Fitting an antibody to the surface of FliW

On the flagellar assembly factor FliW from Clostridium, a short helical stretch with acidic side chains runs into a largely hydrophobic strand, with loops on either side. This is the surface covered by our binder, an antibody Fv made of heavy and light variable domains. All structures and binding effects here are computed, and none is measured.

The target sequence: MKVTFKKGLPGLDEYKDYEIQEIEGGEEFKLLQCNEKKELGLVIISPFQVEKEYEIKITDEIIKNLSITSPEDVLVYSTVTLNSDPKKITANLRAPILINVHTGLAEQLITENEKYKIKHPIFKG

The starting antibody: VH: QVQLVQSGAEVKKPGASVKVSCKAFGYDFTKYPMHWVRQAPGQGLEWVGWIIPYNGQINYAQKFQGRVTMTRDTSISTAYMELSRLRSDDTAVYYCARRDPGDIGLRIWGQGTMVTVSS VL: DIQMTQSPSSVSASVGDRVTIACRASESIRKFLNWYQQRPGKAPQLLIYAASNLASGVPSRFSGSGSGTDFTLTINSLQPEDFATYYCQQSLSFTRTFGGGTKLEIK

Numbering runs sequentially along each chain, and antibody residues are always marked heavy or light. In the starting model, heavy H35, heavy R99 and light R96 gather around target E72, while CDR-H2, the second heavy-chain binding loop, covers the strand around target L75. Each mutant is made from the running best and compared with it.

Q: Is predicted binding to the target diminished in the mutant with heavy G102T/light S91V?

A: No, it is enhanced, and both replacements are carried forward. Heavy position 102, in CDR-H3, has no steady target contact before or after. In CDR-L3, light S91 grazes target S70 and P71, and the valine grazes only the proline. Elsewhere, heavy N59 settles against target F48 and heavy R99 gains a hydrogen bond to target H102. The benefit may come through loop shape, and neither replacement can be credited alone.

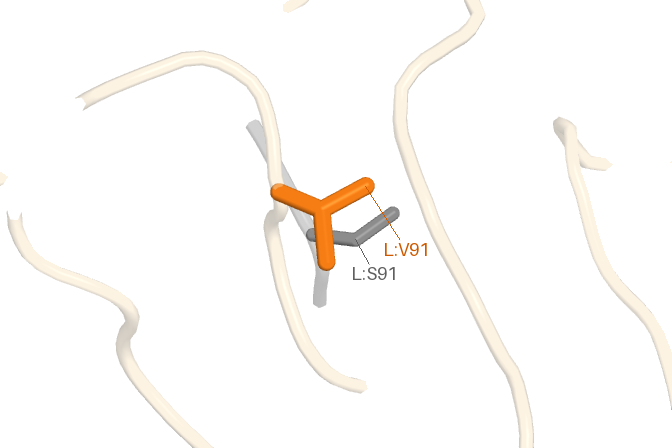
Light S91V, with the old side chain gray and the new one orange; target residues, blue in these close-ups, are too distant to appear here. Throughout, dashed lines are the polar contacts of just the one model drawn; the discussion ignores those that don't recur across predictions.

Q: In the computational model, does heavy N55W/light S93M tighten or loosen the complex?

A: It loosens the complex. Heavy N55 rests against target Y77, whereas the tryptophan lies against target M1, K30 and L75. Light position 93 goes from brushing target P71 to leaning on target K57, which also gains a salt bridge with light E27. However, heavy I52 and heavy Y54 both lose target L75, the tyrosine also loses target M1, and light D1 approaches the like charge of target E55. The bulkier side chains may displace better contacts than they make.

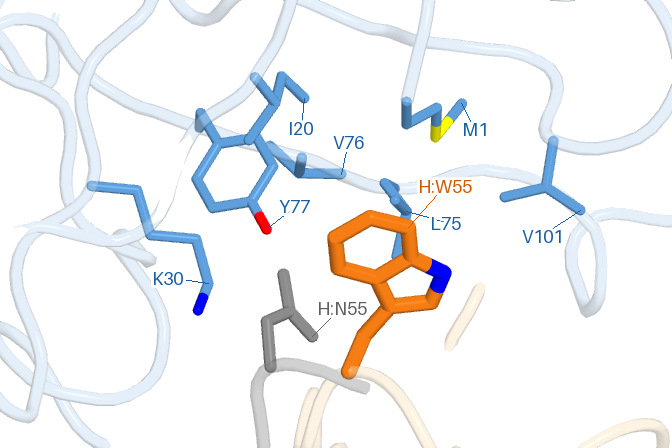
Heavy N55W, with target residues including M1, K30, L75 and Y77.

Q: Does predicted binding get worse or better with heavy R99E?

A: Much worse, most likely. This CDR-H3 arginine forms salt bridges with target E72 and D73 and a hydrogen bond with target H102. With glutamate, the antibody cannot be placed reliably, so there are no new contacts to read. The likely cause is a negative charge facing the acidic patch that the arginine complements.

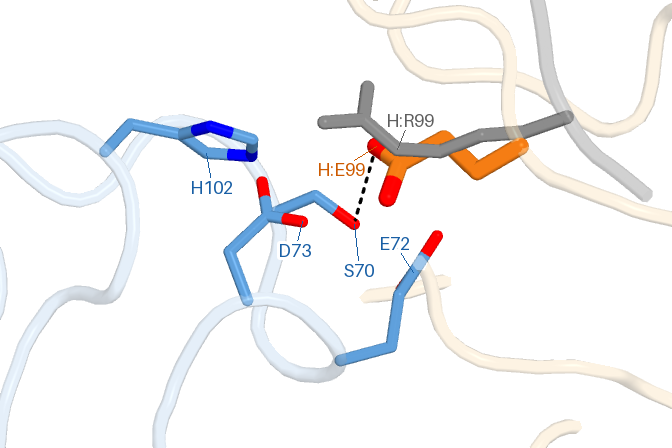
Heavy R99E beside target S70, E72, D73 and H102.

Q: Does the light S93F mutant still hold onto the target as well in the model?

A: No, it is predicted to hold on far less well. Light S93 only skims target P71, yet phenylalanine leaves the complex without a dependable modelled arrangement. The serine has little contact to lose, so the trouble may be a large, rigid ring crowding CDR-L3.

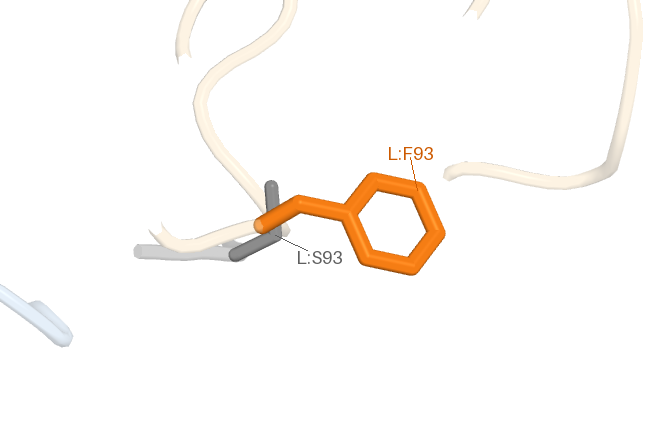
Light S93F, with no target residue near enough to draw.

Q: Is the light V91I mutant expected to bind the target worse?

A: No, about equally. Valine and isoleucine both make only glancing contact with target P71. Both are branched and hydrophobic, and the extra carbon appears to find nothing useful to touch. The running best keeps valine.

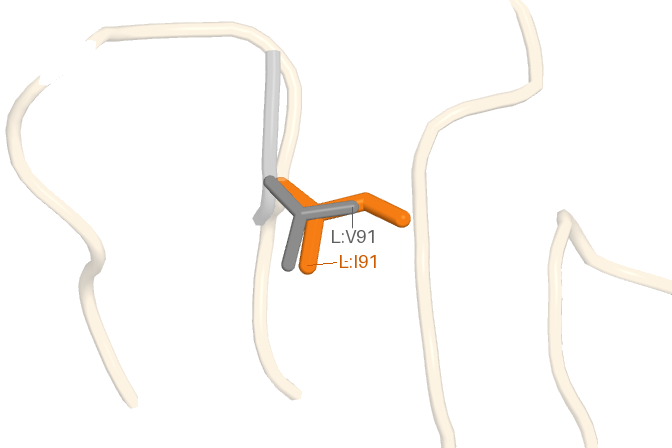
Light V91I, with no target residue in drawing range.

Q: Is computed binding diminished in the heavy N55D mutant?

A: Yes, greatly diminished. The CDR-H2 asparagine lies against target Y77, and with aspartate no trustworthy bound structure emerges. The side chains are nearly the same size, which points to chemistry: aspartate gives up a hydrogen bond donor and brings a charge that may be costly beside a hydrophobic strand.

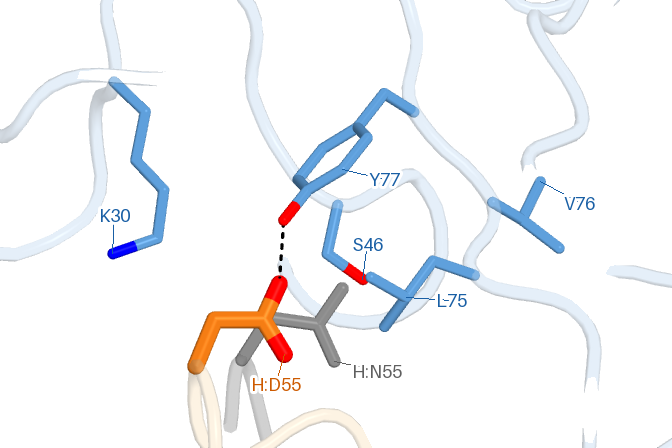
Heavy N55D among target K30, S46, L75, V76 and Y77.

Q: Does heavy P33A tighten or loosen the modelled complex?

A: It tightens the complex, and the alanine joins the running best. Both residues sit against target E72, but their CDR-H1 neighbours change. Heavy K31 gains a hydrogen bond to the backbone of target V101, its own backbone bonds to target H102, and heavy Y32 rests on that histidine. Heavy I58 and heavy N59 lose touch with target F48. Removing proline's constraint plausibly lets CDR-H1 settle against the target loop.

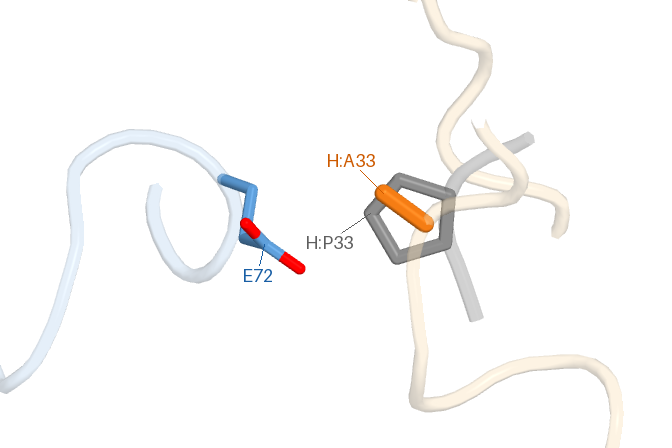
Heavy P33A next to target E72.

Q: Should we expect worse or better binding with heavy I52L?

A: Better, most likely, and the leucine is kept. Either CDR-H2 side chain presses against target L75, but with leucine, heavy N55 touches that residue too. Leucine has the same atoms as isoleucine and branches farther from the backbone, which may give the loop a closer fit on the strand.

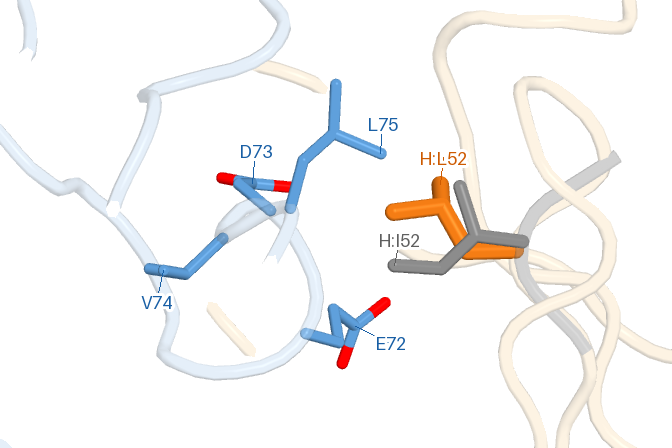
Heavy I52L alongside target E72, D73, V74 and L75.

Q: In the model, does the heavy Y54L/T102K mutant still hold on as well as the running best?

A: No, it holds on far less well. The ring of heavy Y54 spans target M1, L75 and V101, while leucine reaches only target L75. Heavy K102 just brushes target T69, where the threonine has no lasting contact. Heavy K31 also loses its bond to the backbone of target V101, and new packing of light F94 against target F48 and V76 does not compensate. Losing the ring is a plausible cause, though the lysine may contribute.

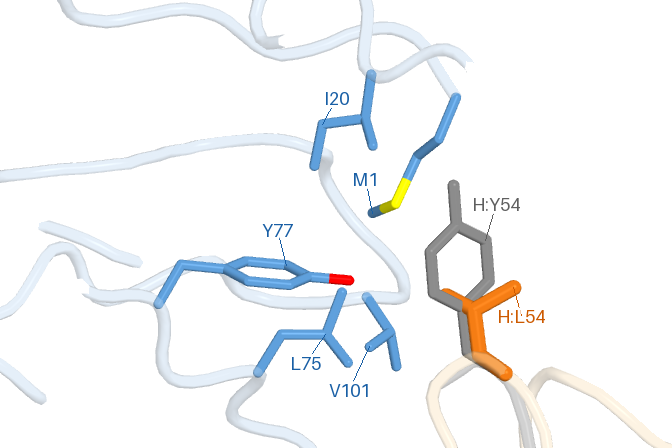
Heavy Y54L with target M1, I20, L75, Y77 and V101.

Q: Is the heavy Y54L/Q57E mutant predicted to bind worse?

A: Yes, far worse. The leucine again gives up target M1 and V101, and heavy K31 again loses its bond to the latter. Heavy Q57 hydrogen-bonds to the backbone of target V74 and V76. Glutamate keeps the packing on target F48 and V76 but drops the bond to target V74, probably because it cannot donate a hydrogen. Heavy R99 also slips off target S70. The recurring losses cast suspicion on heavy Y54L, although it is not tested alone.

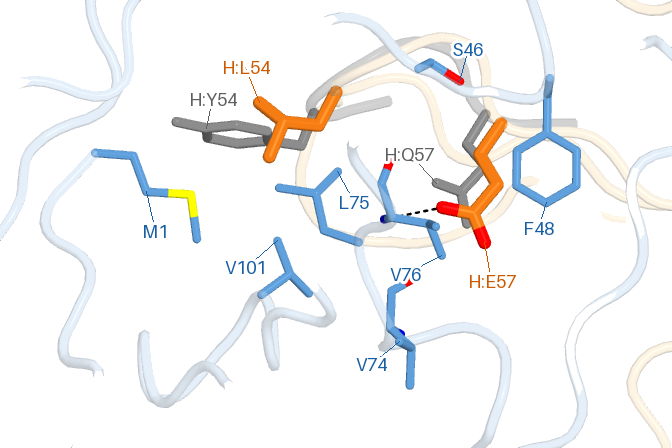
Heavy Y54L/Q57E, with target residues including M1, F48, V74, L75, V76 and V101.

Q: Does heavy M34I diminish predicted binding?

A: No, it is essentially undiminished, and the running best keeps methionine. Neither side chain at this CDR-H1 position touches the target consistently. Heavy N55 loses contact with target Y77 and heavy R99 loses its salt bridge to target E72, so the contacts do not explain the level result.

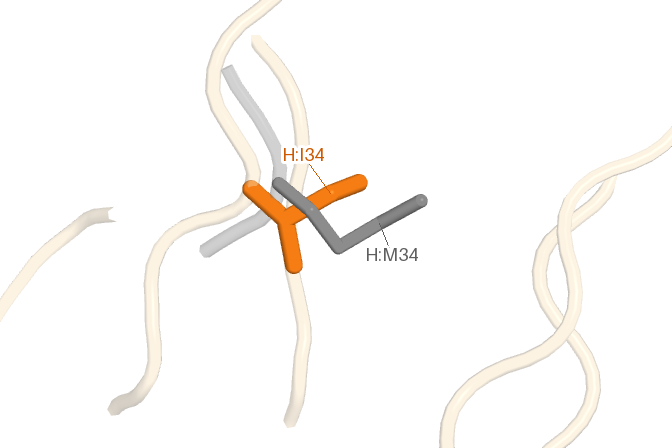
Heavy M34I, with no target residue close enough to show.

Q: In the computational model, does heavy Y32Q/light F94Y tighten or loosen the complex?

A: It loosens the complex. Heavy Y32 lies against target H102, which the glutamine hardly reaches, and neighbouring heavy K31 loses its hydrogen bonds to target V101 and H102. Light F94 nestles against target I56, I58 and P71; tyrosine trades the packing on target I56 for a bond to its backbone. Heavy R99 also leaves target T69. Both replacements add polarity where a ring is packed, and either could be responsible.

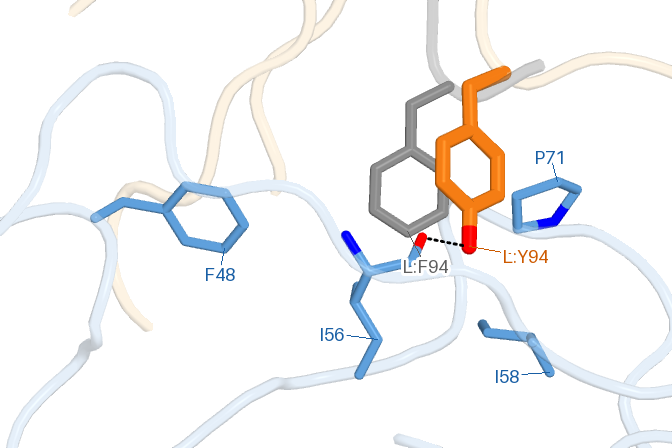
Light F94Y amid target F48, I56, I58 and P71.

Q: Does computed binding get worse or better with light S93G?

A: Better, most likely, and the glycine enters the running best. The serine by now has no stable target contact, and glycine only grazes target P71, too little to explain the gain. A small, flexible residue may help CDR-L3 take a favorable shape. That would fit the poorer results with phenylalanine and with the pair containing methionine here.

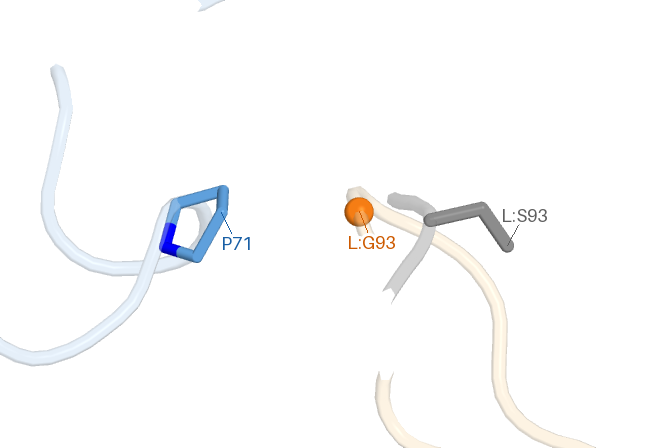
Light S93G near target P71.

Q: Is the heavy Y54F/I104T mutant predicted to hold on as well as before?

A: Yes, about as well, and the running best is unchanged. Phenylalanine covers target M1, L75 and V101 just as tyrosine does, and in CDR-H3 the threonine takes over isoleucine's contact with target S70. Unless the effects cancel, the ring at heavy position 54 seems to matter more than its hydroxyl.

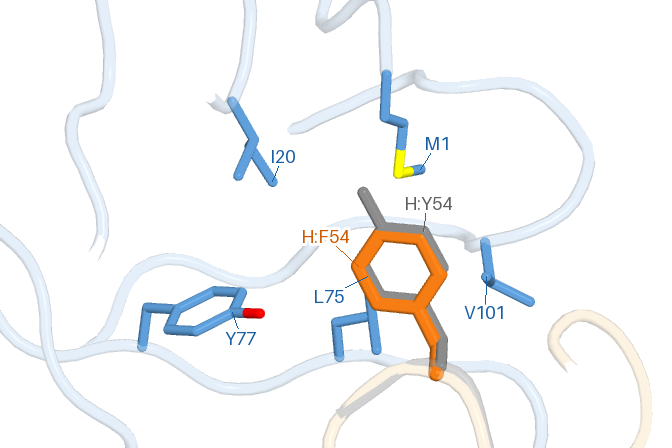
Heavy Y54F with target M1, I20, L75, Y77 and V101.

Q: Is the heavy K31N mutant going to bind worse in the model?

A: Yes, far worse. The CDR-H1 lysine lies along target V101 and hydrogen-bonds to its backbone. Asparagine retains only the bond from its own backbone to target H102. It is probably too short to do the work of lysine, which offers both a hydrocarbon stem and a polar tip.

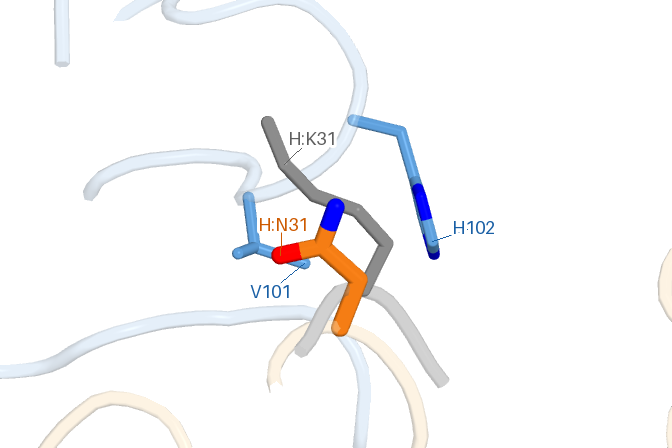
Heavy K31N beside target V101 and H102.

The best design overall carries heavy P33A/I52L/G102T and light S91V/S93G. It is predicted to bind far better than the start, and its interface is modelled with confidence.

Its sequence: VH: QVQLVQSGAEVKKPGASVKVSCKAFGYDFTKYAMHWVRQAPGQGLEWVGWILPYNGQINYAQKFQGRVTMTRDTSISTAYMELSRLRSDDTAVYYCARRDPTDIGLRIWGQGTMVTVSS VL: DIQMTQSPSSVSASVGDRVTIACRASESIRKFLNWYQQRPGKAPQLLIYAASNLASGVPSRFSGSGSGTDFTLTINSLQPEDFATYYCQQVLGFTRTFGGGTKLEIK

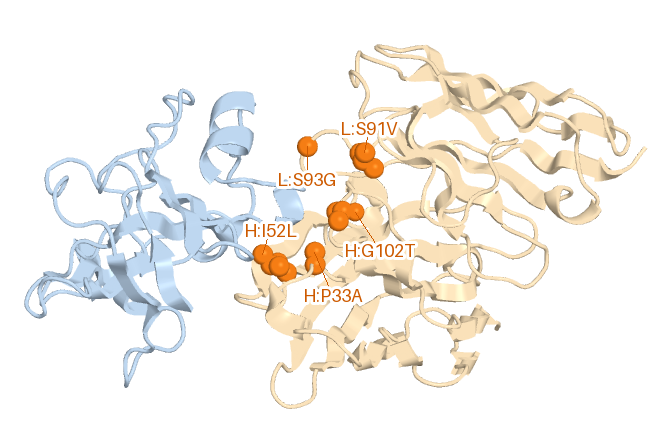
The whole final complex, with the target pale blue, the antibody pale orange and the side chains that differ from the start as orange spheres.

For this surface of FliW, the predictions favor positive charge facing the acidic residues: heavy R99 at target E72 and D73, light R96 at target E72, and light R30 at target D60. Heavy H35 and heavy W50 help enclose target E72. Along the strand, they favor leucine at heavy 52, an aromatic ring at heavy 54, and neutral amides at heavy 55 and probably heavy 57. The loop bearing target V101 and H102 is met by the long heavy K31 and the ring of heavy Y32, while light F94 covers the hydrophobic patch around target I58 and P71.

Beside these contacts, the models prefer small residues, with alanine at heavy 33 and glycine at light 93. They argue against acidic side chains at heavy 55 and 99, a shorter one at heavy 31, and bulk at light 93. Less certainly, since the evidence comes from paired replacements, they also discourage tryptophan at heavy 55, glutamate at heavy 57, and removing the rings at heavy 32 and 54.